# Side-chain replacements in a minibinder against a MaoC family dehydratase

The surface covered by the binder was a stretch of β-strands and adjoining loops on a MaoC family dehydratase from Actinomycetes. It presented hydrophobic side chains alongside threonines, glutamines and several arginines.

Target sequence: MVVVGTEAEPLRALVGRHLGFSDWMSVDQEQVDRFAAATGDQQWIHVDPKRAADGPFGGTVVHGFLILALTSRVLEQVLVCEGVRLKVNYGCDRIRFLTPVPVGSRIRAGVTLRGVQPIRDGVQLALLLTYQVEGTRVPACVAQVLVHNYA

Starting sequence of the 93-residue minibinder: DEYVETPTVDLDDIDIDADDIGEDIDVVVNIWPTFIIVMFYDAEDDLGNLLDLVVVTVTNIDAEDDEYAPDKYETEVYVEGDDLVIDLYKKSN

All structures and binding changes were computed, not measured, and reflect a model's judgment of each variant's interface. Each variant was made from the running best, initially the starting design, and compared with it.

## Y68F

Binder Y68 sat in a loop and rested against target H18. Predicted affinity fell when it became phenylalanine, and the replacement was dropped. The variant could not be placed reliably on the target, so its contacts offered no explanation for the cost of removing the hydroxyl.

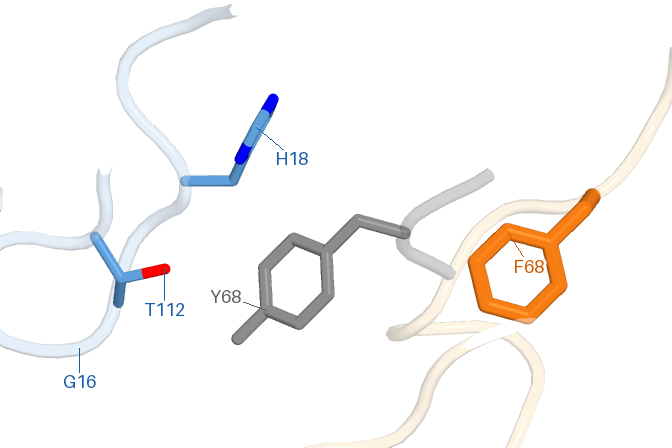
Y68F overlaid on the earlier pose, with the old side chain gray, the new one orange and target G16, H18 and T112 blue. Throughout, dashed lines are the polar contacts of just the one model drawn; some don't hold up in repeat predictions, and the text doesn't count them.

## D52P/V55L

In the binder's fifth strand, D52 formed a salt bridge with target R96, and V55 lay against target L98 and P139. The double replacement ranked lower and was set aside. No dependable pose emerged. Proline removes both the charge and a backbone NH and may have disturbed the strand, although the larger leucine could also have contributed.

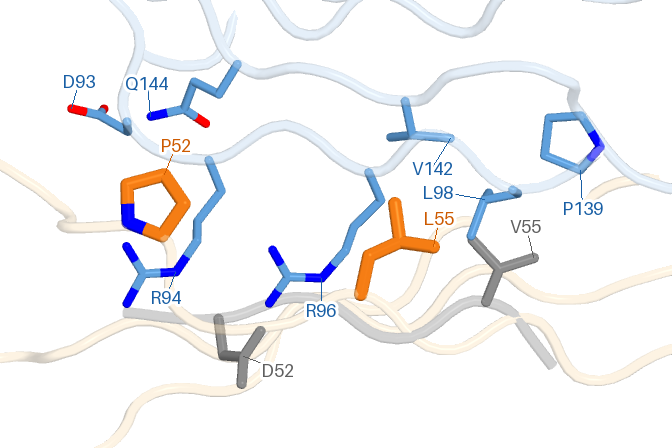
D52P/V55L overlaid on the earlier pose, near target R94, R96, L98 and P139.

## L50M/V55S

Binder loop residue L50 contacted target D93, R94 and Q144, while binder V55 met target L98 and P139. Predicted binding was about the same after both were replaced, and the starting design was retained.

The binder, however, adopted a different pose. Its M50 lay against target F21 and Q132 and made a backbone hydrogen bond to target R108, while its S55 touched and hydrogen-bonded to target R114. The similar ranking therefore did not show that the original interface tolerated these replacements.

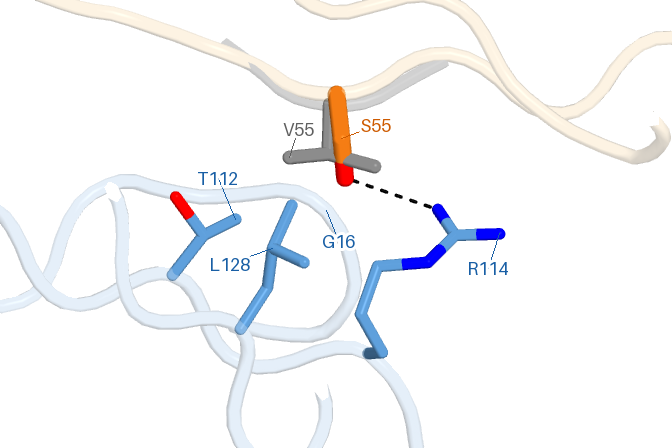
V55S near target T112, R114 and L128, with the old binder overlaid on the new pose.

## Y68I

Isoleucine replaced the binder tyrosine that leaned on target H18. The ranking hardly moved, and the variant was not kept. I68 reached both H18 and F21 of the target, suggesting that an aliphatic side chain could stand in for the ring in this background.

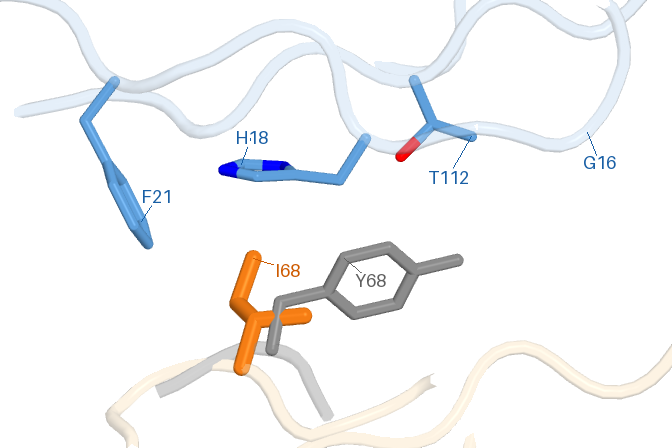
Y68I beside target H18 and F21.

## L51Y

L51, in the binder's fifth strand, hydrogen-bonded through its backbone to target R94. With tyrosine here, predicted binding was weaker, so leucine stayed. The variant's placement was uncertain. Tyrosine can make the same backbone bond, so its bulkier side chain may have been difficult to accommodate.

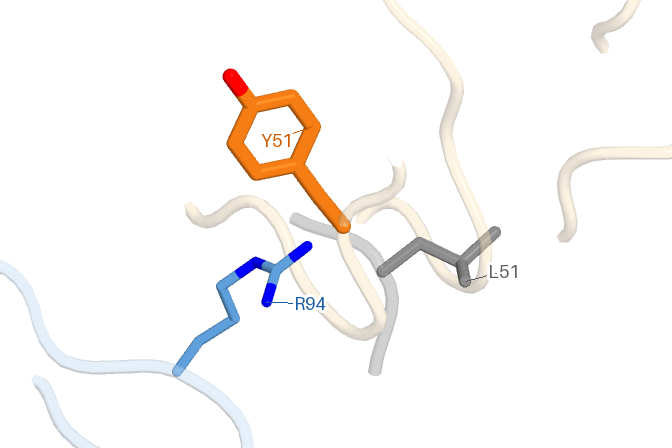
L51Y overlaid on the earlier pose beside target R94.

## T57P

Further along that binder strand, T57 only grazed target V138. Proline improved the modelled interface, and this variant became the running best. P57 made the same marginal contact, which did not explain the gain. Because proline restricts backbone rotation, it may have favored a suitable local conformation.

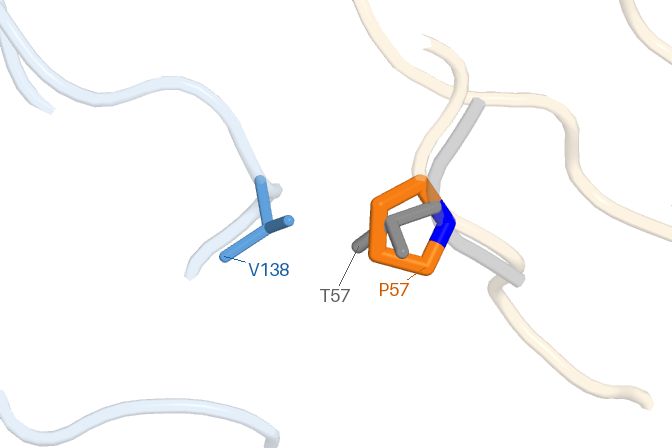
T57P beside target V138.

## M39Q

M39, in the binder's fourth strand, packed against target L128. Glutamine left predicted affinity essentially unchanged and was not adopted. Q39 hydrogen-bonded to target R114 instead, and binder V55 gained contact with target V142. These new interactions may have roughly offset the lost hydrophobic packing.

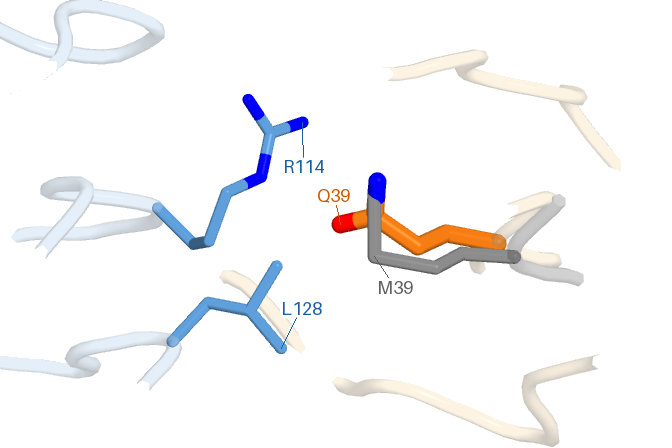
M39Q with target R114 and L128.

## N49K

Binder loop residue N49 lay at the edge of contact with target D93. Predicted affinity rose with lysine, and N49K joined T57P in the running best. K49 still only brushed the aspartate, while binder W32 gained contact with target Q132. A positive charge near a carboxylate might have helped through longer-range attraction, but no salt bridge appeared.

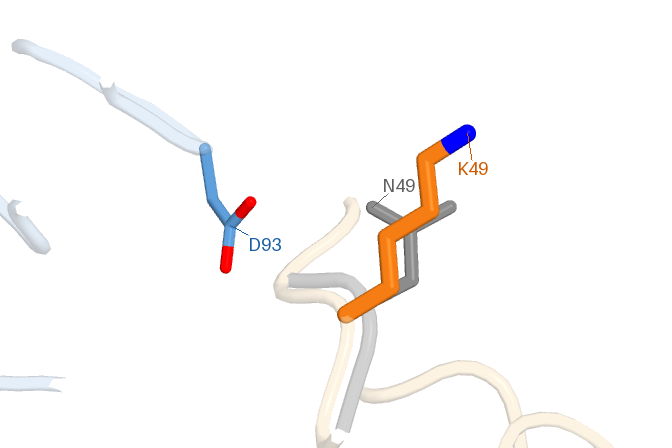
N49K near target D93.

## W32Y

From the binder's third strand, W32 covered target F21, T130 and Q132. The tyrosine variant ranked about level with the running best, which kept tryptophan. Y32 touched the same residues, and binder F35 also reached target Q132. The smaller aromatic ring thus appeared sufficient for this patch.

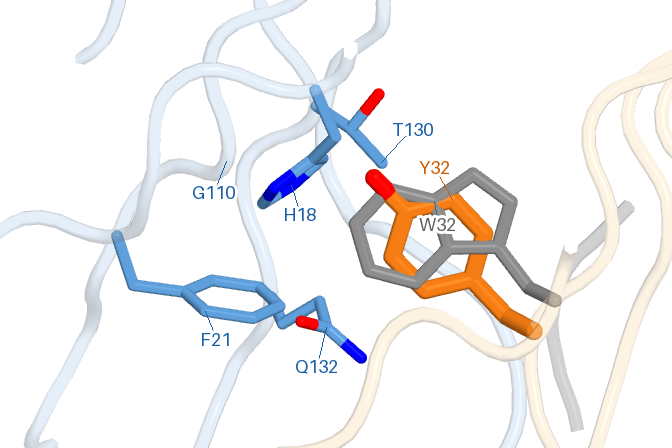
W32Y with target F21, T130 and Q132.

## D52T/L53E

In the running best, binder D52 formed salt bridges with target R94 and R96. Its strand neighbor L53 lay against both arginines and target V142. Predicted affinity fell sharply when the pair was replaced, and the variant was discarded.

No trustworthy pose remained to inspect. Glutamate might seem suited to an arginine-rich site, but leucine probably used the arginines' hydrocarbon stems along with the valine. Placing a charge there, losing the aspartate's salt bridges, or both could account for the result.

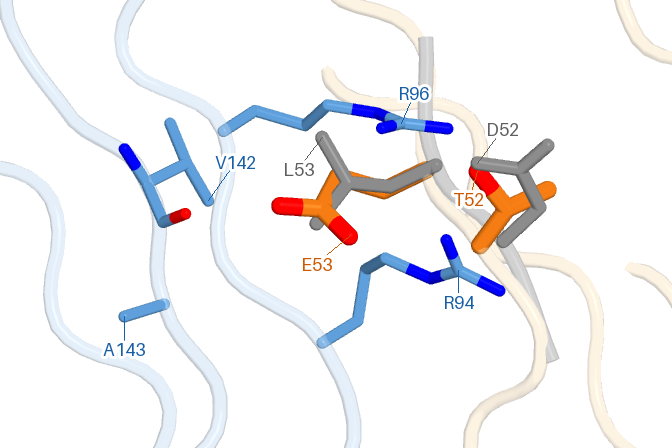
D52T/L53E overlaid on the earlier pose, near target R94, R96 and V142.

## M39V/L47F

Binder M39 contacted target L128, and binder loop residue L47 rested on target Q117. Together, these replacements were expected to hurt binding, and neither was kept. F47 still met the glutamine, but V39 had no consistent target contact, and binder F35 lost contact with target V138. Valine may have been too short to reach across the interface, though its effect was not separated from that of phenylalanine.

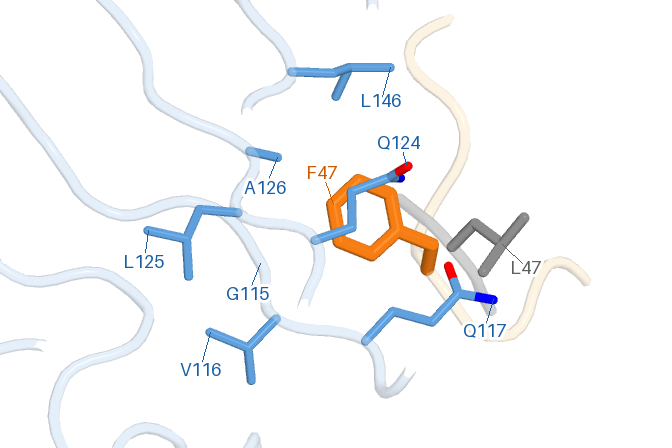
L47F near target V116, Q117 and A126.

## N30E/Y68F

N30, in the binder's third strand, made only glancing contact with target T112 and L128. Binder Y68 by now lay against both H18 and F21 of the target. Predicted binding became much stronger, and both replacements entered the running best.

E30 hydrogen-bonded to target T112, while F68 kept the tyrosine's partners. The longer glutamate's reach to the threonine offered a plausible explanation, especially as Y68F alone had ranked lower. However, the background had since changed, and N30E was not tested alone, so the gain could be assigned only to the pair.

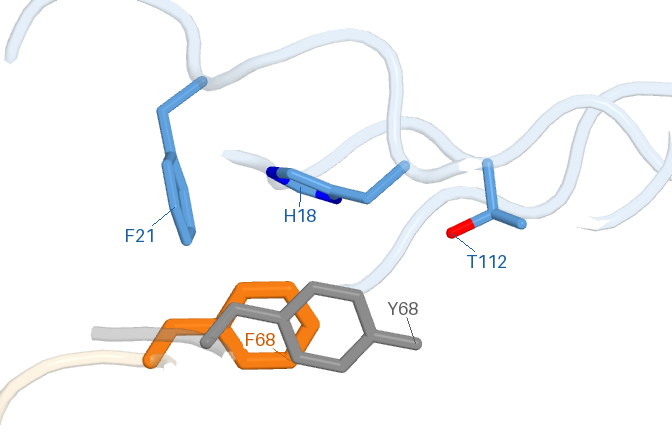
Y68F with target H18, F21 and T112.

## T34E/Y41H

Binder loop residue T34 packed against target R137 and hydrogen-bonded to its backbone. Y41, in the binder's fourth strand, hydrogen-bonded to target R114 and Q144 and also leaned on the latter. The modelled interface deteriorated greatly with these replacements, which were dropped.

E34 still touched target R137 but lacked the backbone bond, and H41 scarcely reached the tyrosine's partners. Lost hydrogen bonds at either position probably contributed, and a negative charge beside the arginine was apparently not enough to compensate.

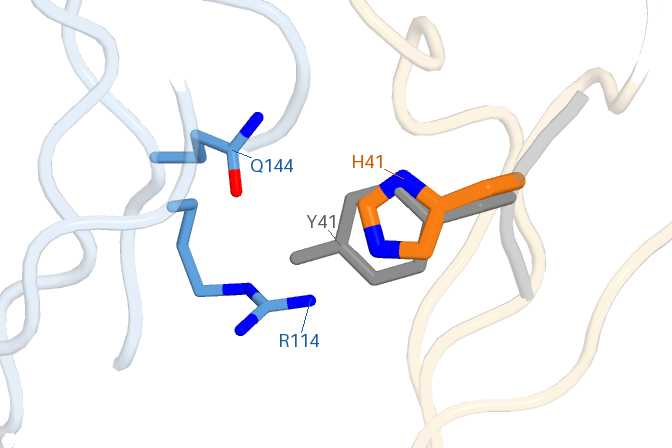
Y41H with target R114 and Q144.

## E44N/L47T

Both positions lay in a binder loop, where E44 had no persistent target contact and L47 touched target Q117. The variant ranked higher and became the running best. N44 likewise lacked a steady partner and T47 still met the glutamine, so the contacts left the gain unexplained. A smaller, polar residue at 47 or less negative charge in the loop may have been favorable.

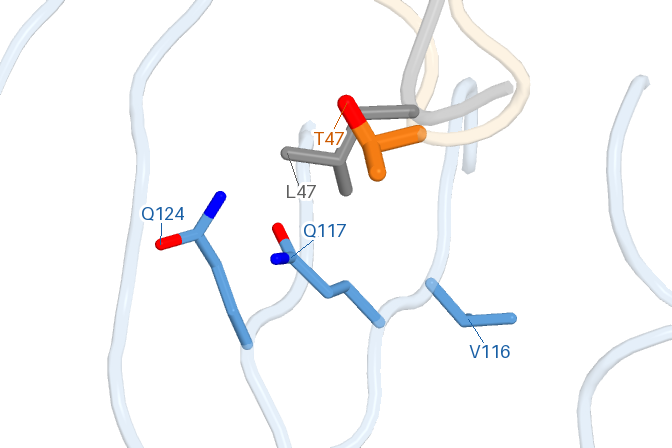
L47T near target V116, Q117 and Q124.

## E30D/Y41F

Binder E30 hydrogen-bonded to target T112. Binder Y41 did so with target R114 and Q144, while also lying against that arginine. Although both replacements were conservative, predicted binding was far weaker, and the running best stood.

D30 formed a salt bridge with target R114 in place of the threonine bond. F41 kept its packing but, lacking a hydroxyl, lost its hydrogen bonds. The exact placement of polar groups seemed to matter at one or both sites.

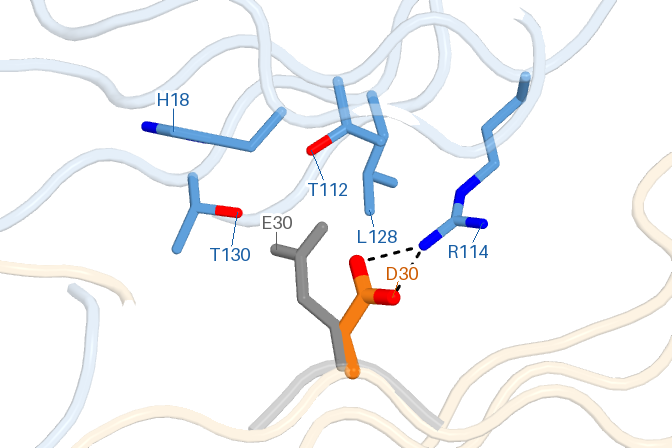
E30D with target T112, R114 and L128.

## T59P/F68Y

Binder loop residue T59 lightly touched target R137, and binder F68 packed against target H18 and F21. This variant ranked lower and was not carried forward. Y68 kept the same partners, but P59 had no stable contact, and binder V58 lost its backbone hydrogen bond to target R137. Proline may have reshaped the loop, although a cost from the restored tyrosine hydroxyl could not be excluded.

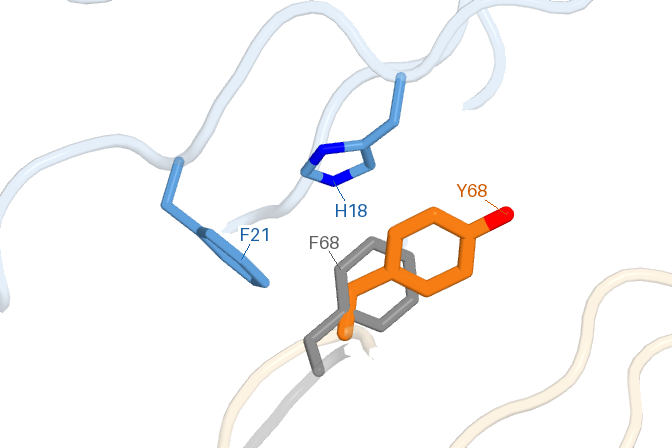
F68Y beside target H18 and F21.

## The design carrying N30E/E44N/L47T/N49K/T57P/Y68F

The overall best design ranked far above the start, and its interface was predicted with confidence.

Final sequence: DEYVETPTVDLDDIDIDADDIGEDIDVVVEIWPTFIIVMFYDANDDTGKLLDLVVVPVTNIDAEDDEFAPDKYETEVYVEGDDLVIDLYKKSN

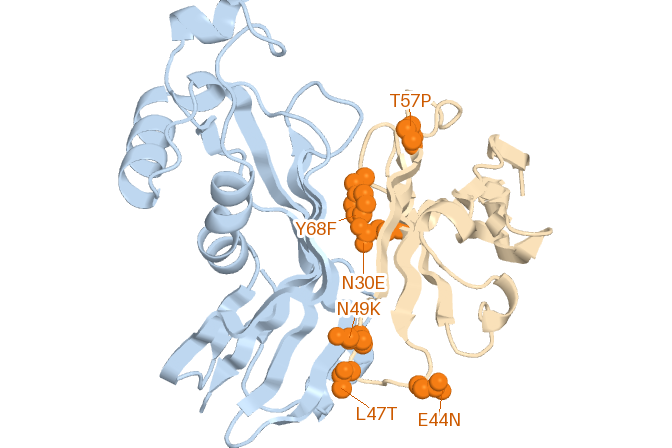
The final complex, with the target pale blue, the binder pale orange and side chains that differ from the start as orange spheres.

## What the predictions favored at this surface

The predictions favored hydrophobic side chains on the binder's strands. An aromatic residue at 32, tryptophan or tyrosine, covered target F21, T130 and Q132. Binder F35, I37, M39, L53 and V55 together covered target L98, L128, T130, P139 and V142, although F35 and I37 were never varied and glutamine was tolerated at 39. Binder F68 met target H18 and F21, but its advantage over tyrosine was not established.

Around this packing, the favored design placed polar groups within reach of specific partners: glutamate at binder position 30 for target T112, threonine at 34 for the backbone of target R137, tyrosine at 41 for target R114 and Q144, and aspartate at 52 for target R94 and R96. The evidence for each came from paired replacements. The backbone of binder G48, L51 and V58 added hydrogen bonds to target Q144, R94 and R137, respectively. At the margins, the predictions preferred binder K49, P57 and the N44/T47 pair, none of which gained contacts of its own.

The predictions argued against tyrosine at binder position 51, and against combinations that removed those polar contacts, put a charge at 53 or shortened 39 to valine. Proline depended on its setting: it was expected to help at 57, whereas the variants carrying it at 52 or 59 ranked lower.